# Mutating a minibinder against a Pseudomonas immunity protein

The target is immunity protein 50 of a polymorphic toxin system, from Pseudomonas.

Target sequence: MMFYYVEPEVAGGLGDGAVMDTAVNPPLVSELEYEFSGWLGDELLESFPCFVVTKNLAAALMRYQFTGFVLDAVVVTKTEEFNIIHPSTILPGFHWLKVHGVAGVSDFGIAQDCRLVVSEVALGVIRGCRFDHADVEVYSKA

Starting binder: MKRLRRYKIYRARYQYQSRKVEKFYGEQGERFYKKNPNNPKKVRELMKLLIKAYRRAMRKLEEEFNPFIEQLMKER

Computed backbone of the complex, before any changes:
């Protein structure tokens, strides 16, 4: 089975409501706020070390028995600039995609360099949604 | 040794995220020109806002990564 590095769109950063413990590697986030500064429309997004997915993509993923993640709540906010620059953009609902799997083994995993790694089947589901601004590269297991 | 490896990892993630932010604001700038082909005054006003927003976004990204670096320097 093929696996892929995925570096999703970064549409924002962690908001003030996010709670992070940097004493561990990768950092442990216990509460997530994702503050949008802009959105190009991808349904899988990153703000290190966290990922979020639209409710639409979450529903698509939950139709499968994919390993290596759980979904949790995320608080979504916008910068002032977002509303001024993108007055007609309406954000959908999002979930926190909490990835705990092993890269190259689980359908969703974190590599040693902290990149997201997904299975070929999981990538196929993601590509069934809006996914135009991510970088995708074959995961090398050597 | 472990501290240096973790620093390099976080630095690389910072670099990747910086590239994504730069791509976003570059594409928005191009969109401003496309949507306003005969209104250079409006484009200049929008570009001023975009540059300000870009600078704030980059500052916020640095602030998000600085605690990782500072925490690693505290580990002994």
């Amino acid at each position: 089975m093929m696996f892929y590095y995925v570096e999703p769109e970064v549409a924002g950063g962690l908001g003030d409501g996010a709670v992070m413990d940097t004493a561990v590697n990768p950092p442990l986030v216990s509460e997530l706020e994702y503050e949008f500064s802009g959105w190009l429309g991808d349904e899988l997004l990153e703000s290190f070390p966290c990922f979020v997915v639209t409710k639409n993509l979450a529903a698509a993923l939950m139709r499968y028995q994919f390993t290596g993640f759980v979904l949790d709540a995320v608080v979504v906010t916008k910068t002032e600039e977002f509303n001024i620059i993108h007055p007609s953009t309406i954000l959908p609902g999002f979930h926190w995609l909490k990835v705990h799997g092993v890269a190259g083994v689980s359908d969703f995993g974190i590599a040693q360099d902290c990149r997201l790694v997904v299975s070929e089947v999981a990538l196929g589901v993601i590509r069934g949604c809006r996914f135009d601004h991510a970088d995708v590269e074959v995961y090398s297991k050597a | 040794m472990k501290r240096l490896r973790r620093y390099k990892i976080y630095r690389a993630r910072y670099q990747y995220q910086s590239r994504k932010v730069e791509k976003f604001y570059g594409e928005q700038g191009e969109r401003f020109y496309k949507k306003n082909p005969n209104n250079p005054k409006k484009v200049r006003e929008l570009m001023k806002l975009l540059i300000k927003a870009y600078r704030r976004a980059m500052r916020k990204l640095e602030e998000e990564f600085n605690p990782f670096i500072e925490q690693l320097m505290k580990e002994r």

All structures and changes in binding described here come from computation, and none is a measurement.

## The binder's first helix

Q: The binder's Y10 hydrogen-bonds to the target's N25 and rests on P27 and F48, while its F32 grazes the target's I85. What do Y10F and F32H do together?

A: Predicted binding is weaker, and the mutant has no reliable pose. Losing the tyrosine hydroxyl may cost the bond to N25, but the two mutations cannot be judged separately. The starting design remains the parent, the best design so far.

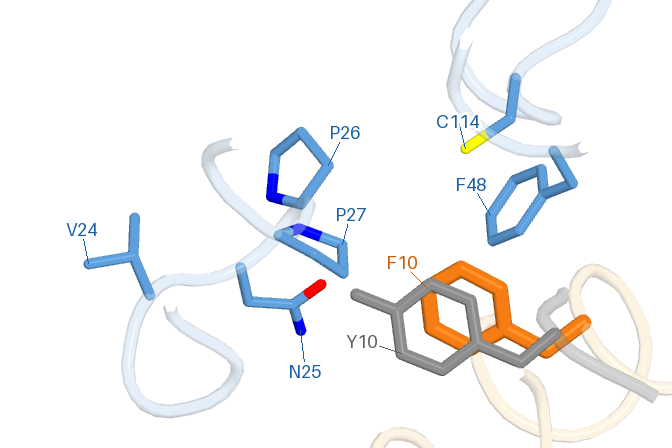
Y10F near the target's N25, P27 and F48, with the old side chain in gray, the new one in orange and target residues in blue. Each close-up shows one of several predicted models, with close polar atoms joined by dashes; the text counts only contacts that most of the models share.

Q: Y16, also on the binder's first helix, lies against the target's E7. How does Y16F fare?

A: It ranks about level with the parent, which is kept. Phenylalanine still lies against E7, although the binder's K20 loses its contacts with that residue. In this pose the hydroxyl appears to add little.

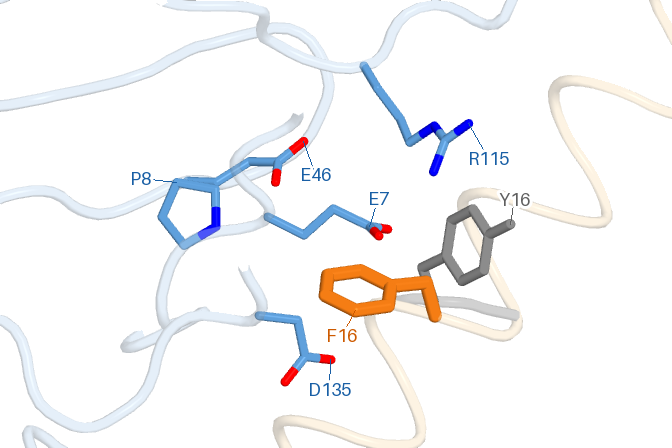
Y16F beside the target's E7, P8 and D135.

Q: The binder's Q17 touches the target's V10 and F48 and hydrogen-bonds to the F48 backbone. What happens with Q17W?

A: The mutant is expected to be a weaker binder, and its placement is uncertain. A rigid indole probably cannot fit where the slender amide reaches the backbone. Q17 stays.

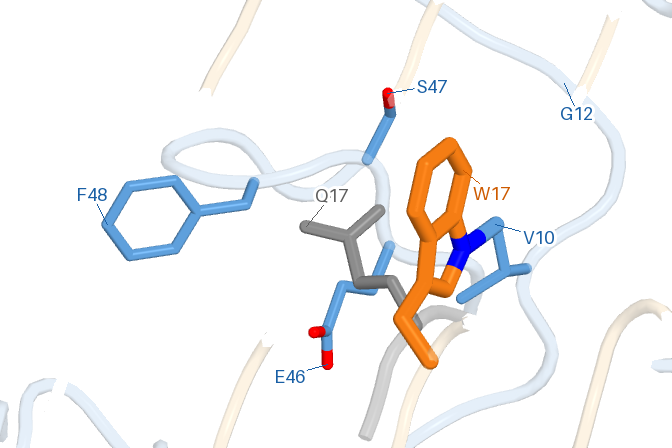
Q17W among the target's V10, S47 and F48.

## Contacts along both helices

Q: A57, on the binder's second helix, has no steady contact with the target. What is the effect of A57E?

A: Predicted binding is stronger, and this mutant becomes the parent. E57 hydrogen-bonds to the target's S37. Elsewhere, the binder's Y16 gains hydrogen bonds to the backbone of the target's E7 and P8 and meets V10, while binder K20 leaves E7 and binder F24 leaves the target's W39. A longer polar side chain may suit the spot by S37, though the gain could also come from the resettled first helix.

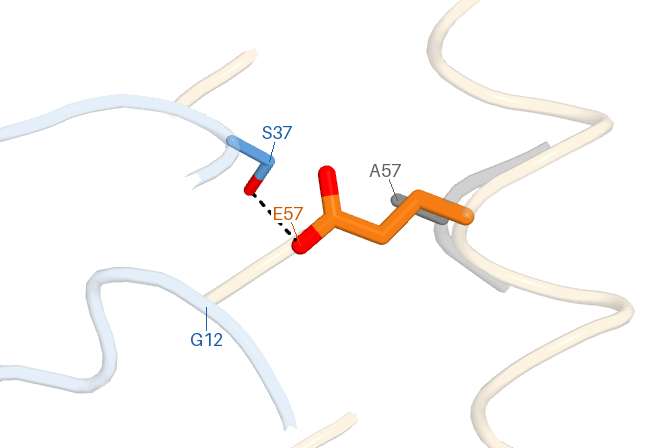
A57E near the target's G12 and S37.

Q: L50, on the same helix, sits against the target's I85. Where does L50Y rank?

A: It ranks far lower, with no dependable model of the complex. Tyrosine's larger ring and polar tip may be hard to accommodate beside I85. The parent keeps its leucine.

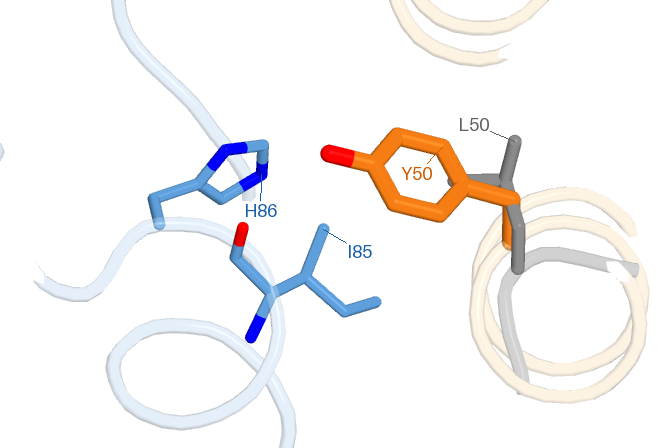
L50Y laid onto the parent's pose, by the target's I85 and H86.

Q: On the first helix, the binder's I9 covers the target's D113 and C114. What follows from I9G?

A: The predicted effect is strongly negative, and no clear pose emerges. Glycine removes the whole packing side chain and tends to loosen a helix, and either could account for the loss. I9 is retained.

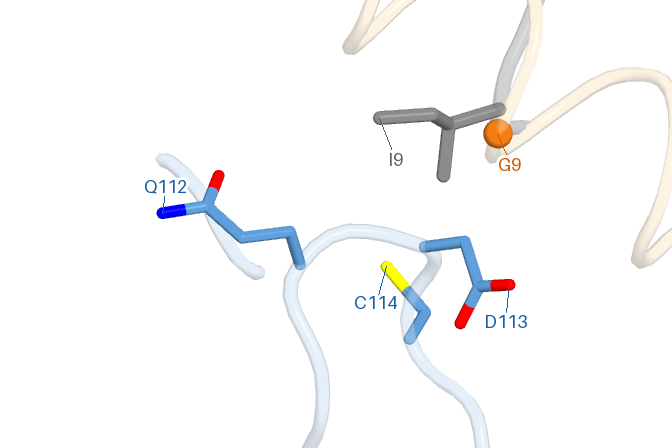
I9G opposite the target's Q112, D113 and C114.

Q: The binder's Y10 contacts the target's N25, P27 and F48, and its E57 bonds to the target's S37. What about Y10R with E57Y?

A: The pair is expected to reduce affinity greatly and is dropped. The mutant cannot be placed with confidence. Arginine may be a poor substitute for a ring on the nonpolar P27 and F48, and tyrosine may be too bulky near S37, but neither mutation is tested alone.

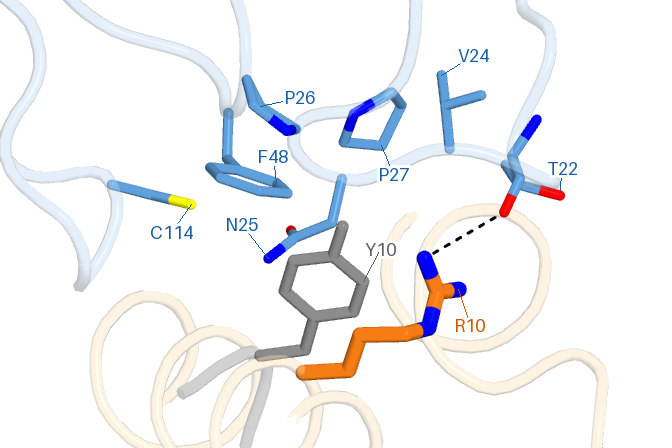
Y10R near the target's N25, P27 and F48.

Q: F65, on the binder's second helix, leans on the target's F48. Does F65Y change the prediction?

A: Yes, it ranks lower, so F65 stays. Tyrosine still leans on F48, and the contacts do not explain the decline. One possibility is that the added hydroxyl sits in nonpolar surroundings without a partner.

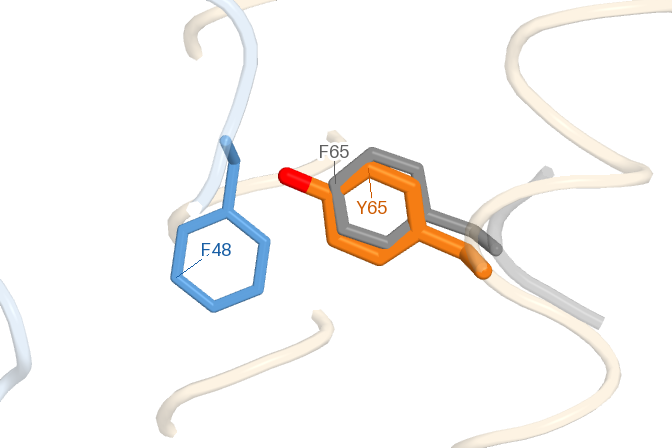
F65Y next to the target's F48.

## Around the target's E7 and S37

Q: In the current parent, Y16 hydrogen-bonds to the backbone of the target's E7 and P8 and lies against E7 and V10. How does Y16K do?

A: Predicted binding is much weaker, with no trustworthy pose, and the parent stands. Although acidic target residues are nearby, a flexible lysine probably cannot reproduce the way a rigid ring holds its hydroxyl against the backbone.

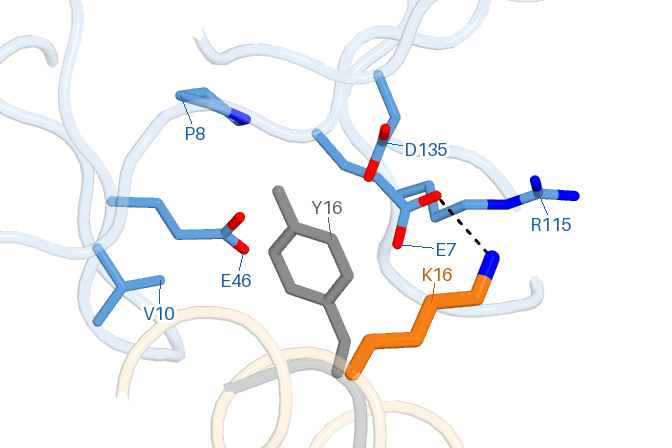
Y16K near the target's E7, P8, V10 and D135.

Q: With Y16 making those same contacts, what does Y16F do in the parent that carries A57E?

A: This time it ranks far lower and is discarded, its binding pose unresolved. Y16F made little difference in the starting design, where Y16 had no hydrogen bonds to the target. Now it removes the hydroxyl that presumably makes them. The cost of a mutation can thus depend on the rest of the design.

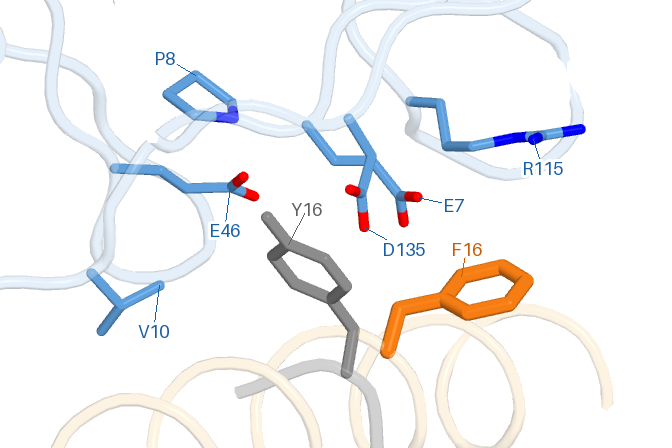
Y16F facing the target's E7, P8 and V10.

Q: R13, on the binder's first helix, forms salt bridges with the target's E7 and E46 and touches F48 and C114. What comes of R13H?

A: A much weaker binder is expected, and the model settles on no convincing pose. Histidine is shorter and mostly uncharged at neutral pH, so it is unlikely to bridge the glutamates. R13 is kept.

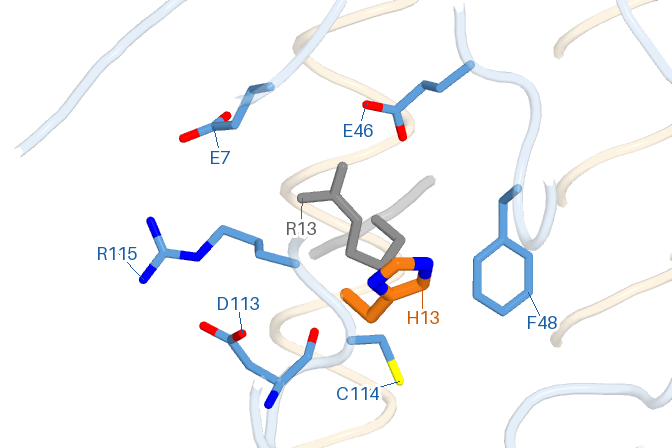
R13H by the target's E7, E46, F48 and C114.

Q: The binder's E57 hydrogen-bonds to the target's S37. How does E57N compare?

A: Predicted binding is essentially unchanged, and E57 remains in the parent. Asparagine only brushes the target's S37 and T79. The binder's F24 and Q28 pick up the target's I85, with Q28 leaving H86. Neither the negative charge nor the bond to S37 seems essential, though the shifted packing may compensate for their loss.

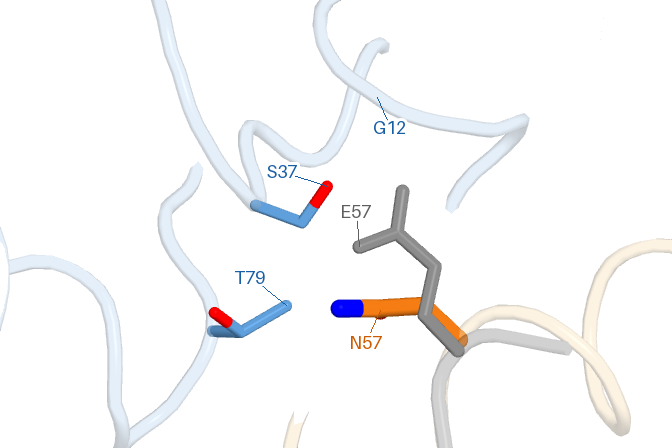
E57N near the target's S37 and T79.

Q: The binder's R13 still pairs with the target's E7 and E46, alongside F48 and C114. What does R13Y do?

A: Its predicted effect is sharply negative, and the complex is too uncertain to read contacts from. A ring might pack against F48, but it offers the glutamates no positive charge. Taken with R13H, this suggests that the site needs arginine's charge and reach. The parent is unchanged.

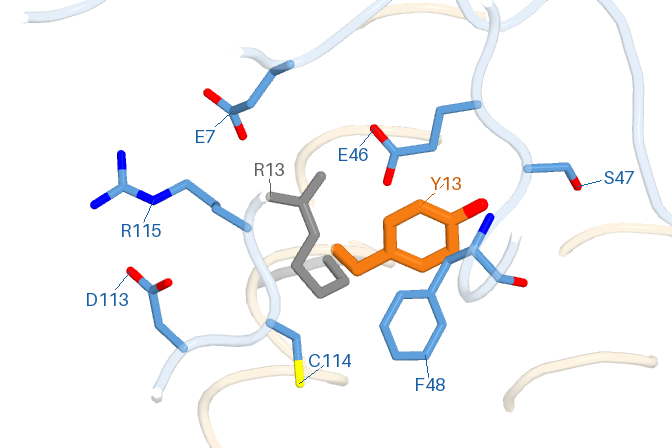
R13Y laid onto the parent's pose, among the target's E7, E46 and F48.

## The margins of the interface

Q: On the binder's first helix, R6 touches the target's N25, while E27 has no lasting contact. What is the result of R6L with E27I?

A: The pair is expected to enhance affinity and is carried forward. L6 keeps the contact with N25, I27 reaches the target's L40, and the binder's F24 regains the target's W39. Extending the nonpolar contact over L40 is a plausible reason, but neither mutation can be credited alone.

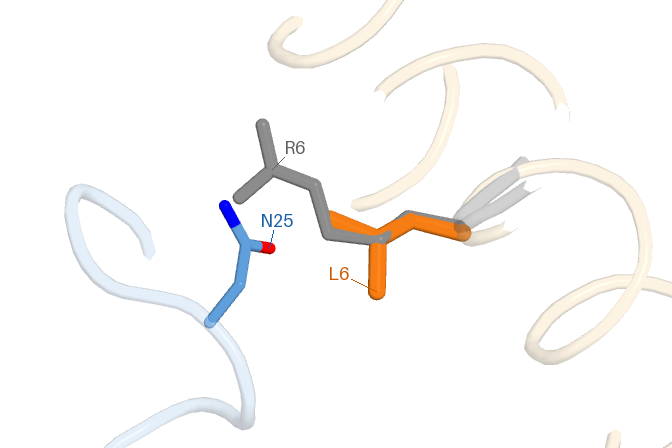
R6L beside the target's N25.

Q: On the second helix, K60 began with a hydrogen bond to the backbone of the target's L14 and a salt bridge to E35, and F65 rests on the target's F48. How do K60L and F65A fare together?

A: The mutant ranks far below the parent and lacks a credible pose, so neither mutation is kept. Leucine cannot make lysine's polar contacts, and alanine probably leaves a gap against F48. Either or both could be responsible.

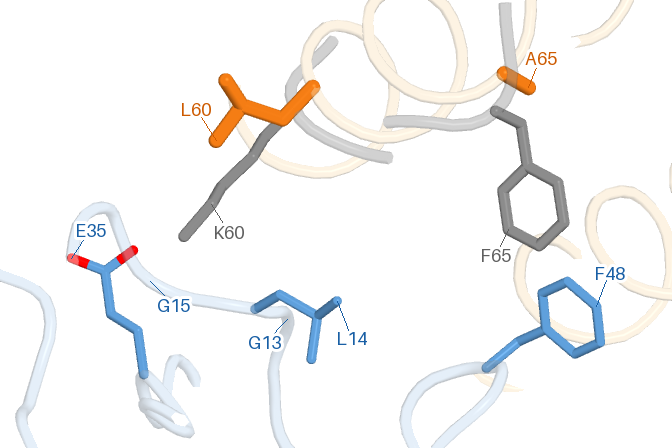
K60L and F65A with the target's L14, E35 and F48.

Q: A53, on the binder's second helix, touches E81 on a target helix. What does A53L bring?

A: Predicted binding is much stronger, making this the new parent. Leucine keeps E81 and extends to the target's I84 and I85. The binder's F24, Y25 and Q28 also close on I85, while binder L50 leaves it. Binder Q17 stops packing on the target's F48, and Q28 leaves the target's H86. The larger side chain likely fills space that alanine left open and buries the isoleucines in a nonpolar cluster.

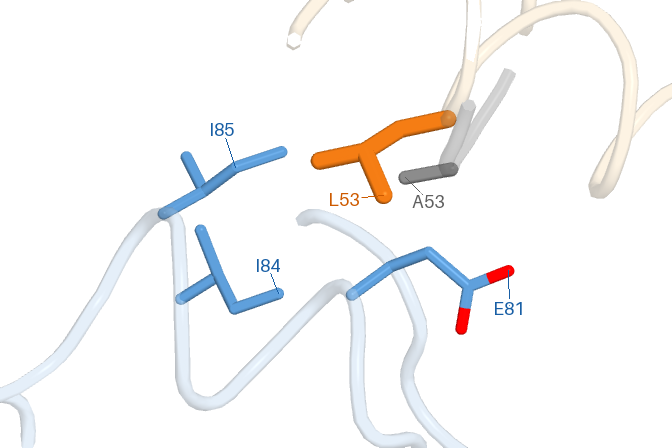
A53L against the target's E81, I84 and I85.

Q: E75, near the binder's C-terminus, makes no consistent contact with the target. Does E75Q matter?

A: The predicted effect is neutral, and the parent retains E75. Glutamine hydrogen-bonds to the backbone of the target's A23. An exposed bond at the end of a helix probably gains little over bonding to water.

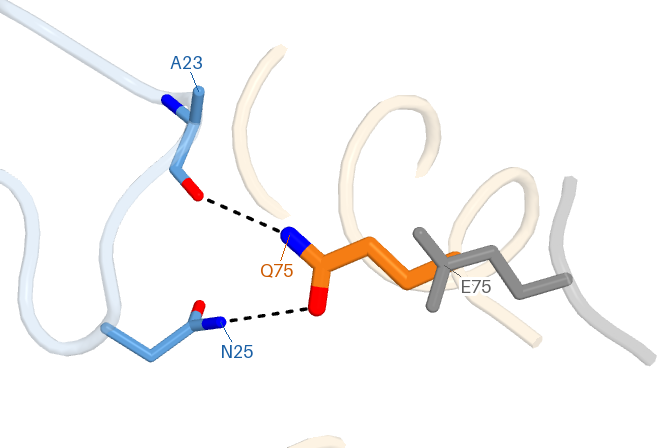
E75Q near the target's A23 and N25.

Q: F24, on the binder's first helix, nestles among the target's G38, W39, L40, I85 and H86. What happens with F24S?

A: It is expected to reduce affinity and is not kept. Serine makes only glancing contact with the target's V10 and L40. The binder's Q17, V21 and Y25 gain contacts with the target's F48, V10 and S37 respectively, while its Y10, R13 and Y16 lose packing on P27, E7 and V10. The rearrangement apparently cannot make up for emptying the space the ring filled.

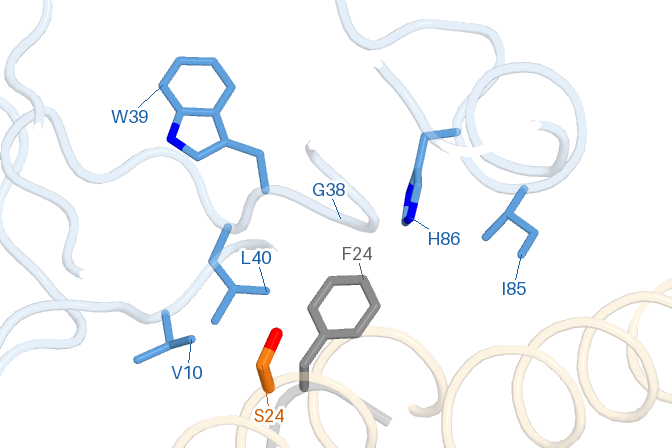
F24S amid the target's G38, W39, L40, I85 and H86.

## The whole interface

The best design carries R6L, E27I, A53L and A57E. It ranks far higher than the starting binder, and its interface is predicted with confidence.

Final binder: MKRLRLYKIYRARYQYQSRKVEKFYGIQGERFYKKNPNNPKKVRELMKLLIKLYRREMRKLEEEFNPFIEQLMKER

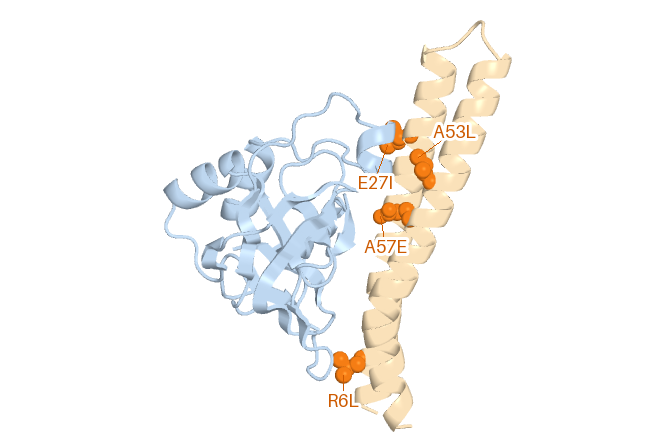
The final complex, with the target in pale blue, the binder in pale orange and side chains that differ from the start as orange spheres.

The predictions favor a binder with precise polar contacts around the target's E7. Binder position 13 wants arginine to bridge E7 and E46, position 16 a tyrosine bonding to the E7 and P8 backbone, and position 17 a slim glutamine at the F48 backbone.

They also favor well-fitted nonpolar side chains: binder I9 over the target's D113 and C114, F65 on F48, F24 by W39 and L40, and L53 on I84 and I85, the source of the largest predicted gain. Position 57 accepts glutamate or asparagine. The support for the binder's L6, Y10, I27 and K60 is less direct, since each changes only in a double mutant.

The changes to avoid, by these predictions, are shrinking I9 or F24, replacing R13 with a ring, removing the Y16 hydroxyl once it is bonded, and adding bulk at binder positions 17 and 50 or a hydroxyl at 65.